The antibody Fv studied here covers a patch of V-type proton ATPase subunit H made of short helical stretches and neighboring loops. The surface is rich in glutamine and serine, with a few hydrophobic side chains among them. Nothing here comes from a binding experiment: every structure and outcome is a prediction.

Target sequence: MDIRGAVDAAVPTNIIAAKAAEVRANLVNWQSYLQSQMISAEDCEFIKKFEVANSEEKQIILTKEGHQCAKTFLNLMAHISKEQTVQYILTLIDDTLQVMSEMMVEDIL

Starting Fv: VH: EVQLVQSGAEVKKPGSSVKVSCKASGGDFDYYEFSWVRQAPGQGLEWMGGINFLFDTINYAQKFQGRVTITADESTSTAYMELSSLRSEDTAVYYCARTDYSYDEEKPSWGQGTLVTVSS VL: NFMLTQPHSVSESPGKTVTISCTRSSGSIGSYQVYWYQQRPGSAPTTVIYRNNNRPSGVPDRFSGSIDSSSNSASLTISGLKTEDEADYYCQSGGGSSFPKVFGGGTKLTVL

The two are predicted to dock like this:
């Protein structure tokens, strides 16, 4: 019983996870950002590929295109102010950090 | 073709402000981007700034930062550009251009232009 | 920031083909989409090419756009020139930190 209280503490983990899933489900129209000249073709191509990749595919992308990944996220965060889009980008950055952590564990083993 | 209707010509004194309007008909305002572009007599096109409702952003060219304010009224589908501290060099035709991102041809459509003359 | 450089003027005879260049000073021309506008004397601009090489409805198919990475330039090509094509032409692109949208200096096309 008390372990449920810890799980339900001041920052409820399952509420945060549900909100993150909601944000991830609302894909951004990157083509419109490209049309408005707010993002480059390179950033648009990268983000569209990355957002639909599964975890294993993301590992391959990060191994081959780590520089472009960093560049794209920095460019998006510097130029995009729409809250829903910023939240979505943050979920992708979180995905990136999870994949990188998995890659480091695999290297140790 | 969708028409953008701008407010009429204005004559202004140096040091004053001008506010130009641009009414767009049709479409979904939430998918609009408005740009303001001016053209001094005998000169080329110069981007001043824009407001994008799809992305909730307002951007200004550095040259006009601090003097230009871009606003809109969604209920009337009208964008506004206000330029303050007017100088004779601000005499130009001021255009609005609108892109509707819900439409298959995502291209700017241009208003008729508004002549602003700054003279003593 | 960057500039888009166009020839100041071009001229050609009716029925011939003209190409107007638009060279980007920094960054890749292919990174941001290029638009082309036509402005006849006393008139507002109209869009003749969007997204590098697409024509809006009502623009004749003799207008075409292209990108050349090797010269870092975009081009507007008008074939079968008509006297009504006599106008100023502007290219436009984006991606400048201080000037998110940039116009070229414009090209006056004379049809002789």
């Amino acid at each position: 019983m008390d372990i449920r209280g810890a799980v339900d503490a001041a920052v409820p983990t399952n509420i945060i996870a549900a909100k993150a899933a909601e944000v991830r489900a609302n894909l951004v129209n990157w083509q419109s950002y490209l049309q408005s000249q707010m993002i480059s073709a390179e950033d648009c191509e990268f983000i569209k590929k990355f957002e639909v990749a599964n975890s294993e595919e993301k590992q391959i992308i990060l191994t081959k295109e780590g520089h472009q990944c960093a560049k794209t996220f920095l460019n998006l965060m510097a130029h995009i102010s729409k809250e829903q889009t910023v939240q979505y980008i943050l979920t992708l950055i979180d995905d990136t950090l999870q994949v990188m952590s998995e890659m480091m564990v695999e290297d140790i083993l | 073709e969708v028409q953008l209707v701008q407010s009429g010509a204005e004559v202004k004194k140096p040091g004053s402000s001008v506010k130009v309007s641009c009414k767009a008909s049709g479409g979904d305002f939430d998918y609009y981007e408005f740009s303001w572009v001016r053209q001094a007599p005998g000169q080329g096109l110069e981007w001043m700034g824009g407001i994008n409702f799809l992305f909730d952003t307002i951007n200004y060219a550095q040259k006009f930062q601090g003097r230009v304010t871009i606003t809109a009224d969604e209920s009337t589908s009208t964008a506004y550009m206000e330029l303050s501290s007017l100088r004779s060099e601000d005499t130009a035709v001021y255009y609005c251009a609108r892109t509707d991102y819900s439409y298959d041809e995502e291209k700017p459509s241009w208003g008729q232009g508004t002549l602003v003359t700054v003279s003593s | 920031n960057f500039m888009l450089t166009q020839p100041h003027s071009v001229s050609e005879s009716p029925g011939k083909t003209v190409t107007i260049s638009c060279t980007r000073s920094s960054g890749s021309i292919g990174s941001y989409q290029v638009y082309w506008y036509q402005q006849r004397p006393g008139s507002a601009p109209t869009t003749v090419i969007y997204r590098n090489n697409n024509r809006p409805s009502g623009v004749p198919d003799r207008f075409s756009g292209s990108i050349d990475s090797s010269s870092n330039s975009a081009s507007l090509t008008i074939s079968g020139l008509k006297t009504e094509d006599e106008a100023d032409y502007y290219c436009q692109s984006g991606g400048g930190s201080s000037f998110p949208k940039v116009f070229g200096g414009g090209t006056k096309l004379t049809v002789l």

Binder residues are marked HC (heavy chain) or LC (light chain) and numbered sequentially along each chain; unmarked residues belong to the target. At the start, CDR-H2 lies against target S32, Y33, S36, M38 and K82, CDR-H3 meets Q35 and S36, and CDR-L1 follows the stretch from L34 to E42. Each trial edits the incumbent, the best design so far, and is compared with it.

## Trial 1: HC E33I, HC F55W, LC Q92H

HC E33 grazes target S36, HC F55 rests against S32, Y33, S36 and M38, and LC Q92 hydrogen-bonds to Q37. With isoleucine, tryptophan and histidine in their places, predicted binding is reduced. The variant cannot be placed reliably. Crowding by the larger ring or loss of the Q37 bond could contribute, but the edits cannot be judged separately.

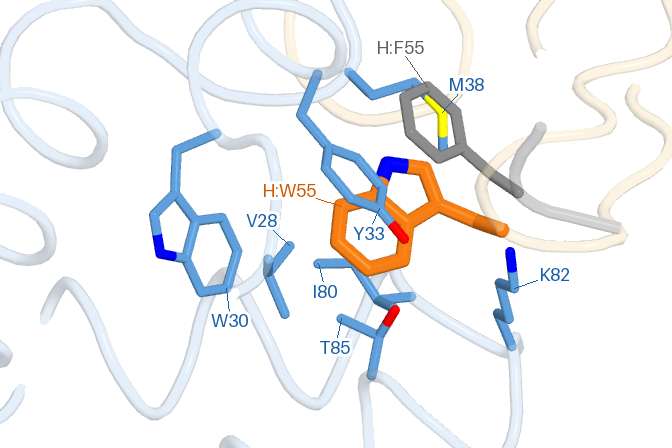
HC F55W laid onto the earlier pose, with the old side chain gray, the new one orange, and target residues including Y33, M38 and K82 blue. In every panel, a dashed line is a polar contact in that particular model; some don't hold up in repeat predictions, and the text doesn't count them.

## Trial 2: HC F55R

This time HC F55 alone changes, putting arginine where the ring meets target Y33 and M38. The variant scores below the incumbent, and its pose is uncertain. A charged group is probably costly to bury against aromatic and methionine side chains.

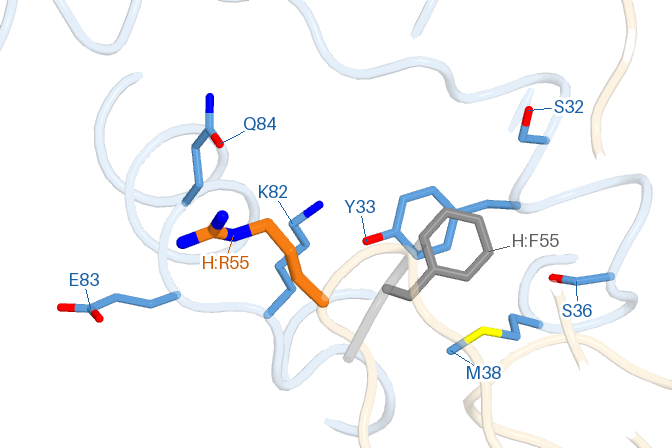
HC F55R overlaid on the earlier pose, near target S32, Y33, S36 and M38.

## Trial 3: LC Y32S

LC Y32, in CDR-L1, lies across target Q37, I39 and S40. Shrinking it to serine is predicted to be deleterious. No dependable pose emerges, but serine keeps a hydroxyl while giving up the ring, which suggests that the ring matters for covering this loop.

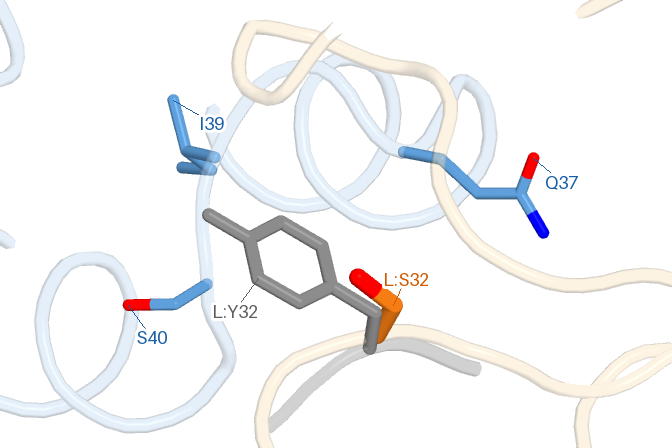
LC Y32S superimposed on the earlier pose beside target Q37, I39 and S40.

## Trial 4: LC Q33Y

Tyrosine replaces LC Q33, which contacts target L34 and makes a backbone hydrogen bond to Q37. Computed binding goes up, and the variant becomes the incumbent. The tyrosine keeps those interactions, leans on Q35 and hydrogen-bonds to Q31. Its rigid ring probably covers more of the helix while carrying a polar tip beyond glutamine's reach.

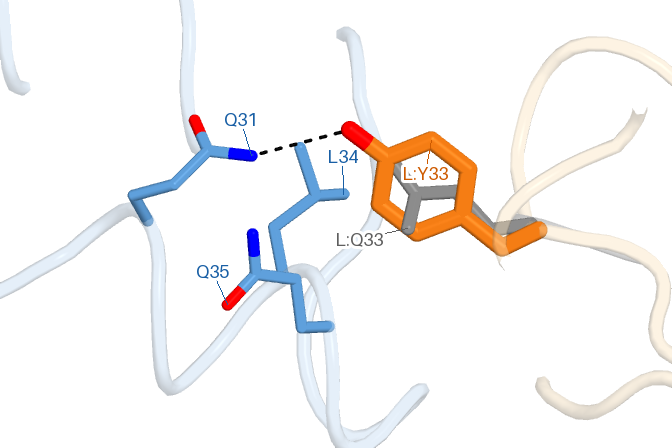
LC Q33Y with target Q31, L34 and Q35.

## Trial 5: HC E106H

HC E106, in CDR-H3, sits against target Q35 and hydrogen-bonds to it. Histidine here is predicted to destabilize the complex severely. Its contacts cannot be read with confidence. The ring may fit poorly in space suited to a flexible, negatively charged side chain.

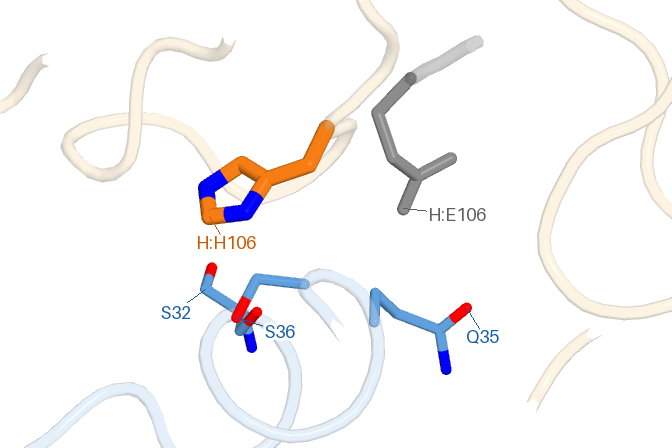
HC E106H near target S32, Q35 and S36.

## Trial 6: HC D56E

HC D56, in CDR-H2, only skims target S81 and K82. When it is lengthened to glutamate, predicted binding is improved, and the edit is kept. HC E56 now rests on K82, although LC K101 loses a hydrogen bond to Q37. The extra methylene plausibly brings the acid into better reach of the positive lysine.

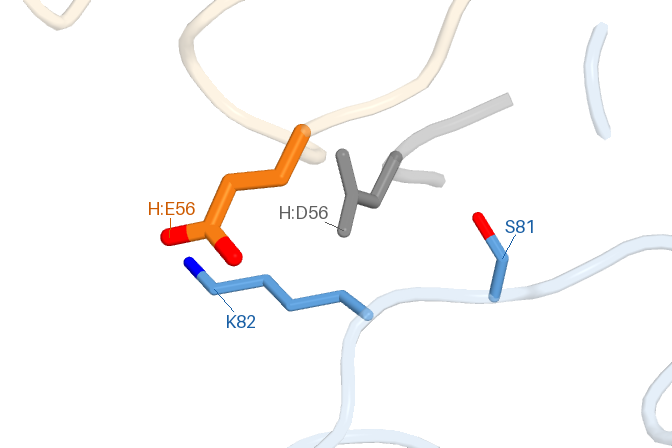
HC D56E beside target S81 and K82.

## Trial 7: LC Y32R

Arginine takes the place of LC Y32 over target Q37, I39 and S40. The design scores far below the incumbent and has no trustworthy pose. Together with the serine result, this suggests that neither a small polar residue nor a long charged one substitutes for the flat aromatic surface.

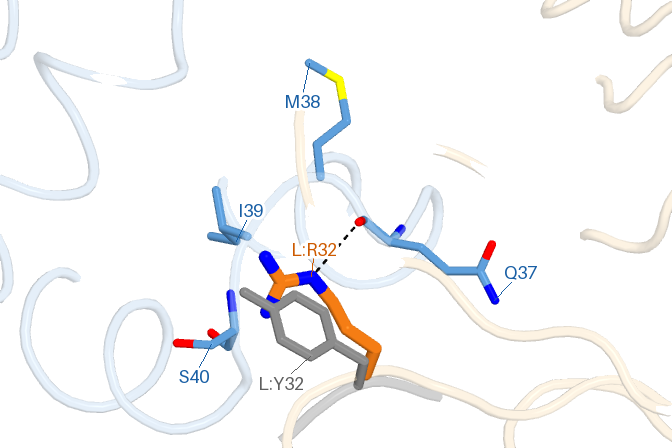
LC Y32R with target Q37, M38, I39 and S40.

## Trial 8: HC Y101Q

HC Y101, a CDR-H3 residue lying against target Q35 and S36, becomes glutamine. The edit is predicted to be roughly neutral and is not adopted. Glutamine makes only glancing contact with S32, Q35 and S36, so the ring's packing appears dispensable here.

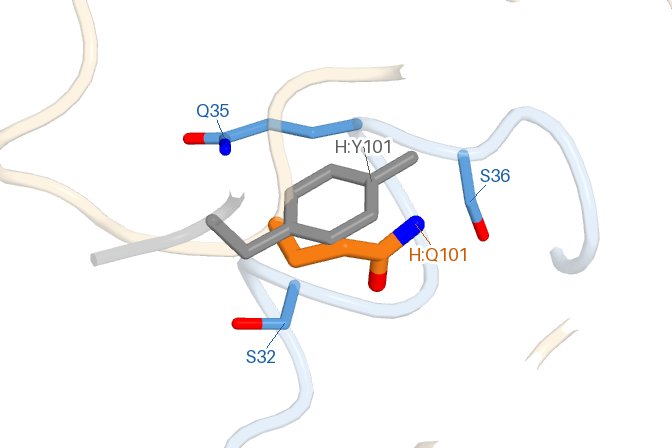
HC Y101Q next to target S32, Q35 and S36.

## Trial 9: HC Y101D

The same HC Y101, still against Q35 and S36, now becomes aspartate. Computed binding goes down. Aspartate hardly reaches Q35, and HC E56 loses its contact with K82. Since glutamine is tolerated, the charge or shorter reach is a likelier cause than removal of the ring.

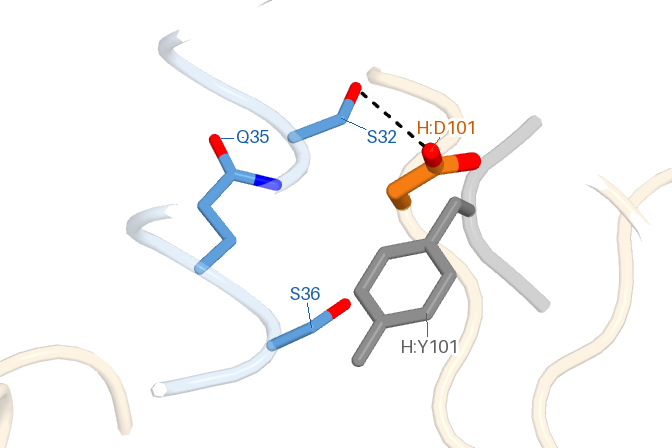
HC Y101D with target S32, Q35 and S36.

## Trial 10: LC S93R, LC G95Q, LC S97I

Three small CDR-L3 residues are enlarged: LC S93 and LC G95, which brush target Q37, and LC S97, which brushes H79. Predicted binding is sharply reduced, and the variant's placement is unresolved. The loop may lack room for the added bulk or depend on glycine's flexibility, though no single edit can be blamed.

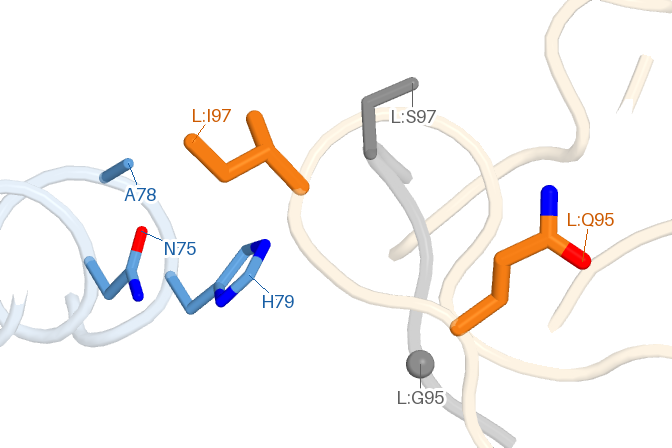
LC S97I and LC G95Q with target N75, A78 and H79.

## Trial 11: HC L54V

HC L54 makes a backbone hydrogen bond to target K82. With valine in its place, computed binding falls steeply. The bond gives way to a faint contact, while LC K101 regains its bond to Q37. Valine branches close to the backbone and may distort CDR-H2, but the contacts alone do not explain so large a loss.

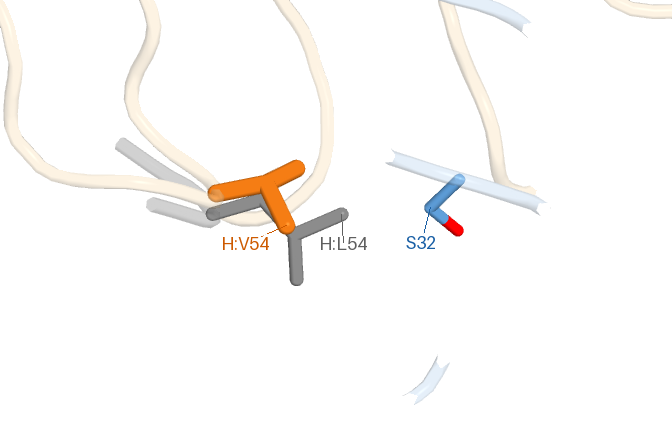
HC L54V near target S32.

## Trial 12: HC E106L

Leucine replaces HC E106, a hydrogen-bond partner of target Q35. The result scores below the incumbent. Leucine still touches Q35 but cannot bond through its side chain, and HC T57 loses contact with M38. As with histidine, losing glutamate's charge or polar tip may unsettle the surroundings.

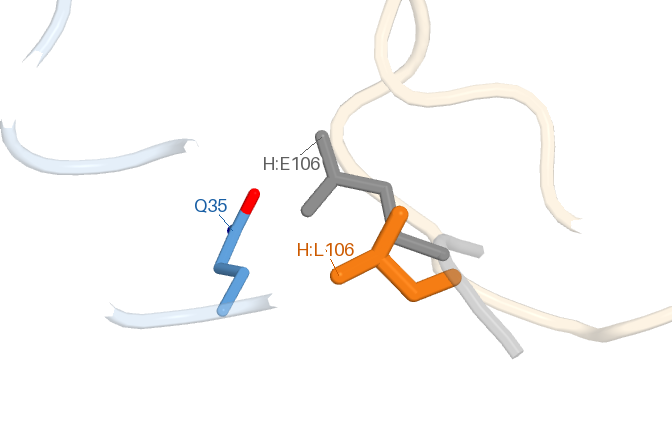
HC E106L beside target Q35.

## Trial 13: HC Y101S, LC R51H, LC F99D

HC Y101 contacts target Q35 and S36, LC R51 in CDR-L2 leans on Q35, and LC F99 in CDR-L3 covers M38 and H79. Changing them to serine, histidine and aspartate is predicted to be deleterious. LC H51 stays against Q35, but HC S101 merely grazes the helix and LC D99 makes no lasting contact. Lost packing is a plausible cause, though each edit's share is unknown.

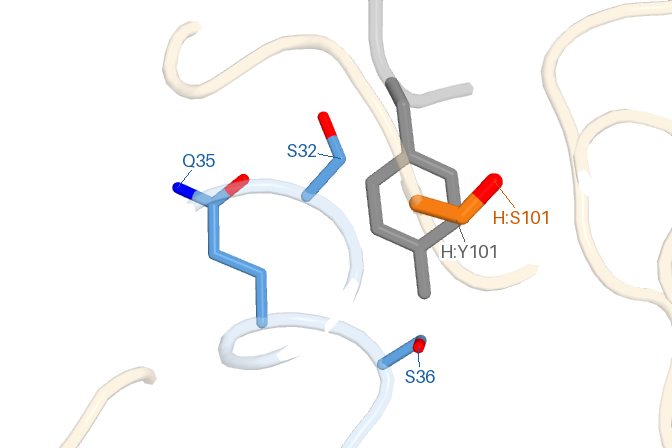
HC Y101S alongside target S32, Q35 and S36.

## Trial 14: HC F55L

HC F55, spanning target S32, Y33, S36 and M38, is trimmed to leucine. This is predicted to stabilize the complex and is carried forward. Leucine keeps Y33 and M38 and lets go of the serines. Unlike arginine, it preserves the position's nonpolar character, and its smaller size may let the loop settle more comfortably.

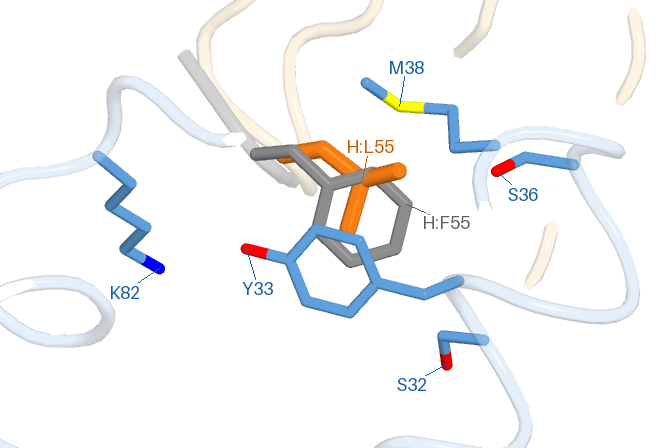
HC F55L among target S32, Y33, S36, M38 and K82.

## Trial 15: LC F99L

The same substitution is made at LC F99, which rests on target M38 and H79. Predicted binding is essentially unchanged, so the incumbent stays. The leucine holds no persistent target contact, suggesting that the phenyl ring's packing adds little in this setting.

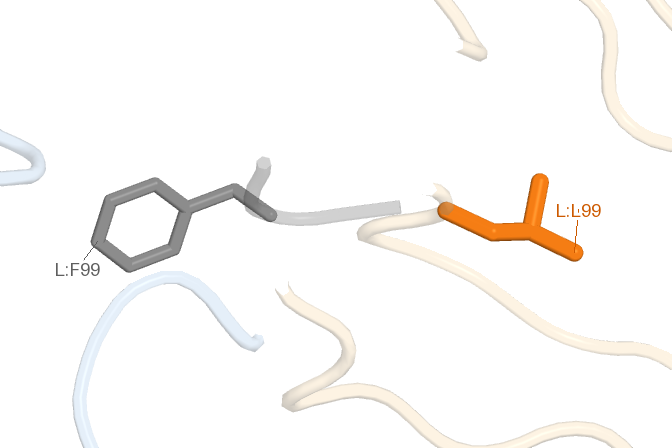
LC F99L, with the old binder laid onto the new pose and no target residue near enough to draw.

## Trial 16: HC L54D, LC F99L, LC P100N

In the incumbent, HC L54 now only skims target S32 and K82, LC F99 covers M38 and H79, and LC P100 has no stable target contact. With aspartate, leucine and asparagine at these positions, the design scores above the incumbent and replaces it.

HC D54 makes a backbone hydrogen bond to K82, LC L99 reaches M38 and H79, and LC N100 remains without a steady partner. Elsewhere, HC L55 picks up S32 and HC Y103 picks up N29, while HC Y101 leaves S36 and HC E106 loses its bond to Q35. An acid may suit the neighborhood of K82, and removing proline may relax CDR-L3. LC F99L is neutral alone, so the gain probably needs at least one of the other edits.

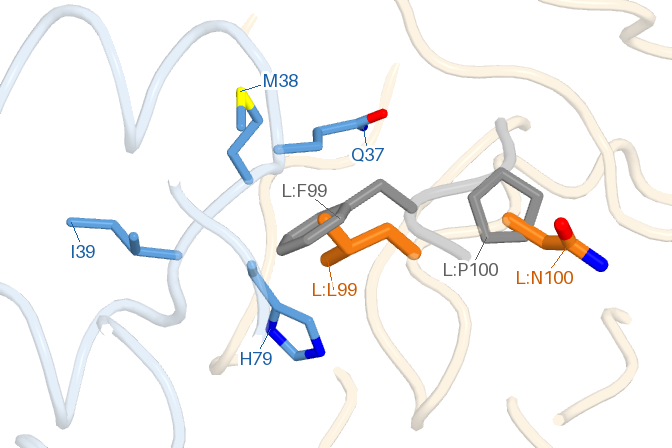
LC F99L and LC P100N with target Q37, M38, I39 and H79.

## Trial 17: HC T99V

HC T99, in CDR-H3, has no sustained contact with the target, and valine swaps its hydroxyl for a methyl group. The variant scores about level with the incumbent and is set aside. Valine does not engage the target either. HC E106 recovers its bond to Q35 while HC Y103 loses N29, shifts that may offset each other.

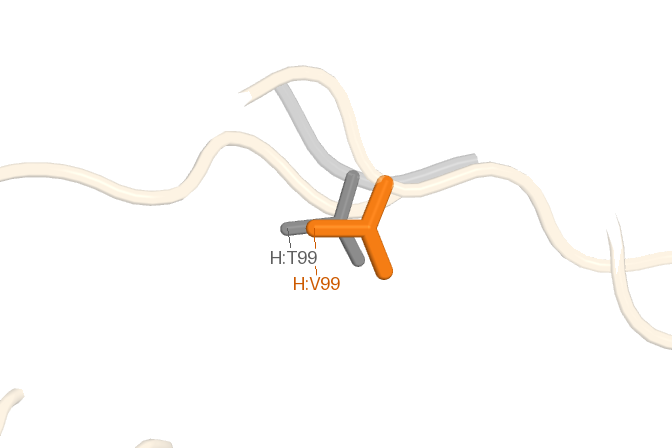
HC T99V, with no target residue close enough to show.

## The resulting design

The best design is that of trial 16, which scores far above the start in predicted binding. It carries HC L54D, HC F55L, HC D56E, LC Q33Y, LC F99L and LC P100N, and its interface is modelled with confidence.

Final Fv: VH: EVQLVQSGAEVKKPGSSVKVSCKASGGDFDYYEFSWVRQAPGQGLEWMGGINFDLETINYAQKFQGRVTITADESTSTAYMELSSLRSEDTAVYYCARTDYSYDEEKPSWGQGTLVTVSS VL: NFMLTQPHSVSESPGKTVTISCTRSSGSIGSYYVYWYQQRPGSAPTTVIYRNNNRPSGVPDRFSGSIDSSSNSASLTISGLKTEDEADYYCQSGGGSSLNKVFGGGTKLTVL

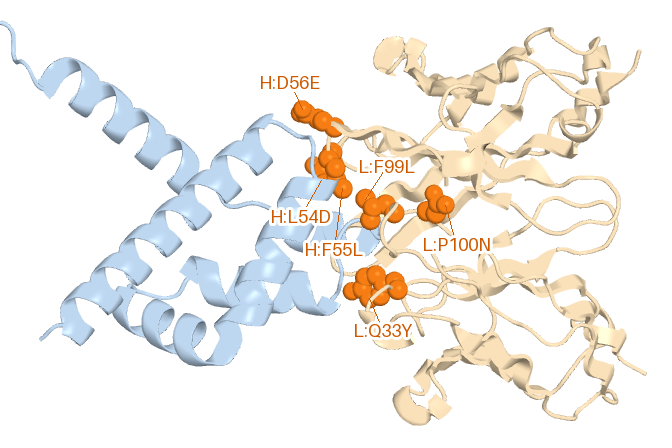
The whole final complex, with the target pale blue, the binder pale orange, and side chains that differ from the start as orange spheres.

## What this target wants

Along target Q31 to S40, the predictions favor tyrosines in CDR-L1: LC Y32 over Q37, I39 and S40, and LC Y33 over L34 and Q35, with a hydrogen bond to Q31. Polar partners surround them. LC S31 bonds to A41 and E42, LC Q92 to Q37, LC Y35 and HC S102 to Q35, HC E33 and LC K101 to S36, and HC Y103 to N29, though none of these is tested alone.

In CDR-H2, the predictions favor a medium-sized hydrophobic residue at HC 55 against Y33 and M38, and glutamate at HC 56 against K82. Aspartate at HC 54 also fits, with support only from a combined edit. Glutamate is preferred to histidine or leucine at HC 106, even though its bond to Q35 comes and goes. There is more latitude at HC 101, which accepts glutamine, and at LC 99, which accepts leucine near M38 and H79.

The predictions disfavor serine or arginine at LC 32, arginine at HC 55, valine at HC 54, aspartate at HC 101, and enlarging the small CDR-L3 residues together.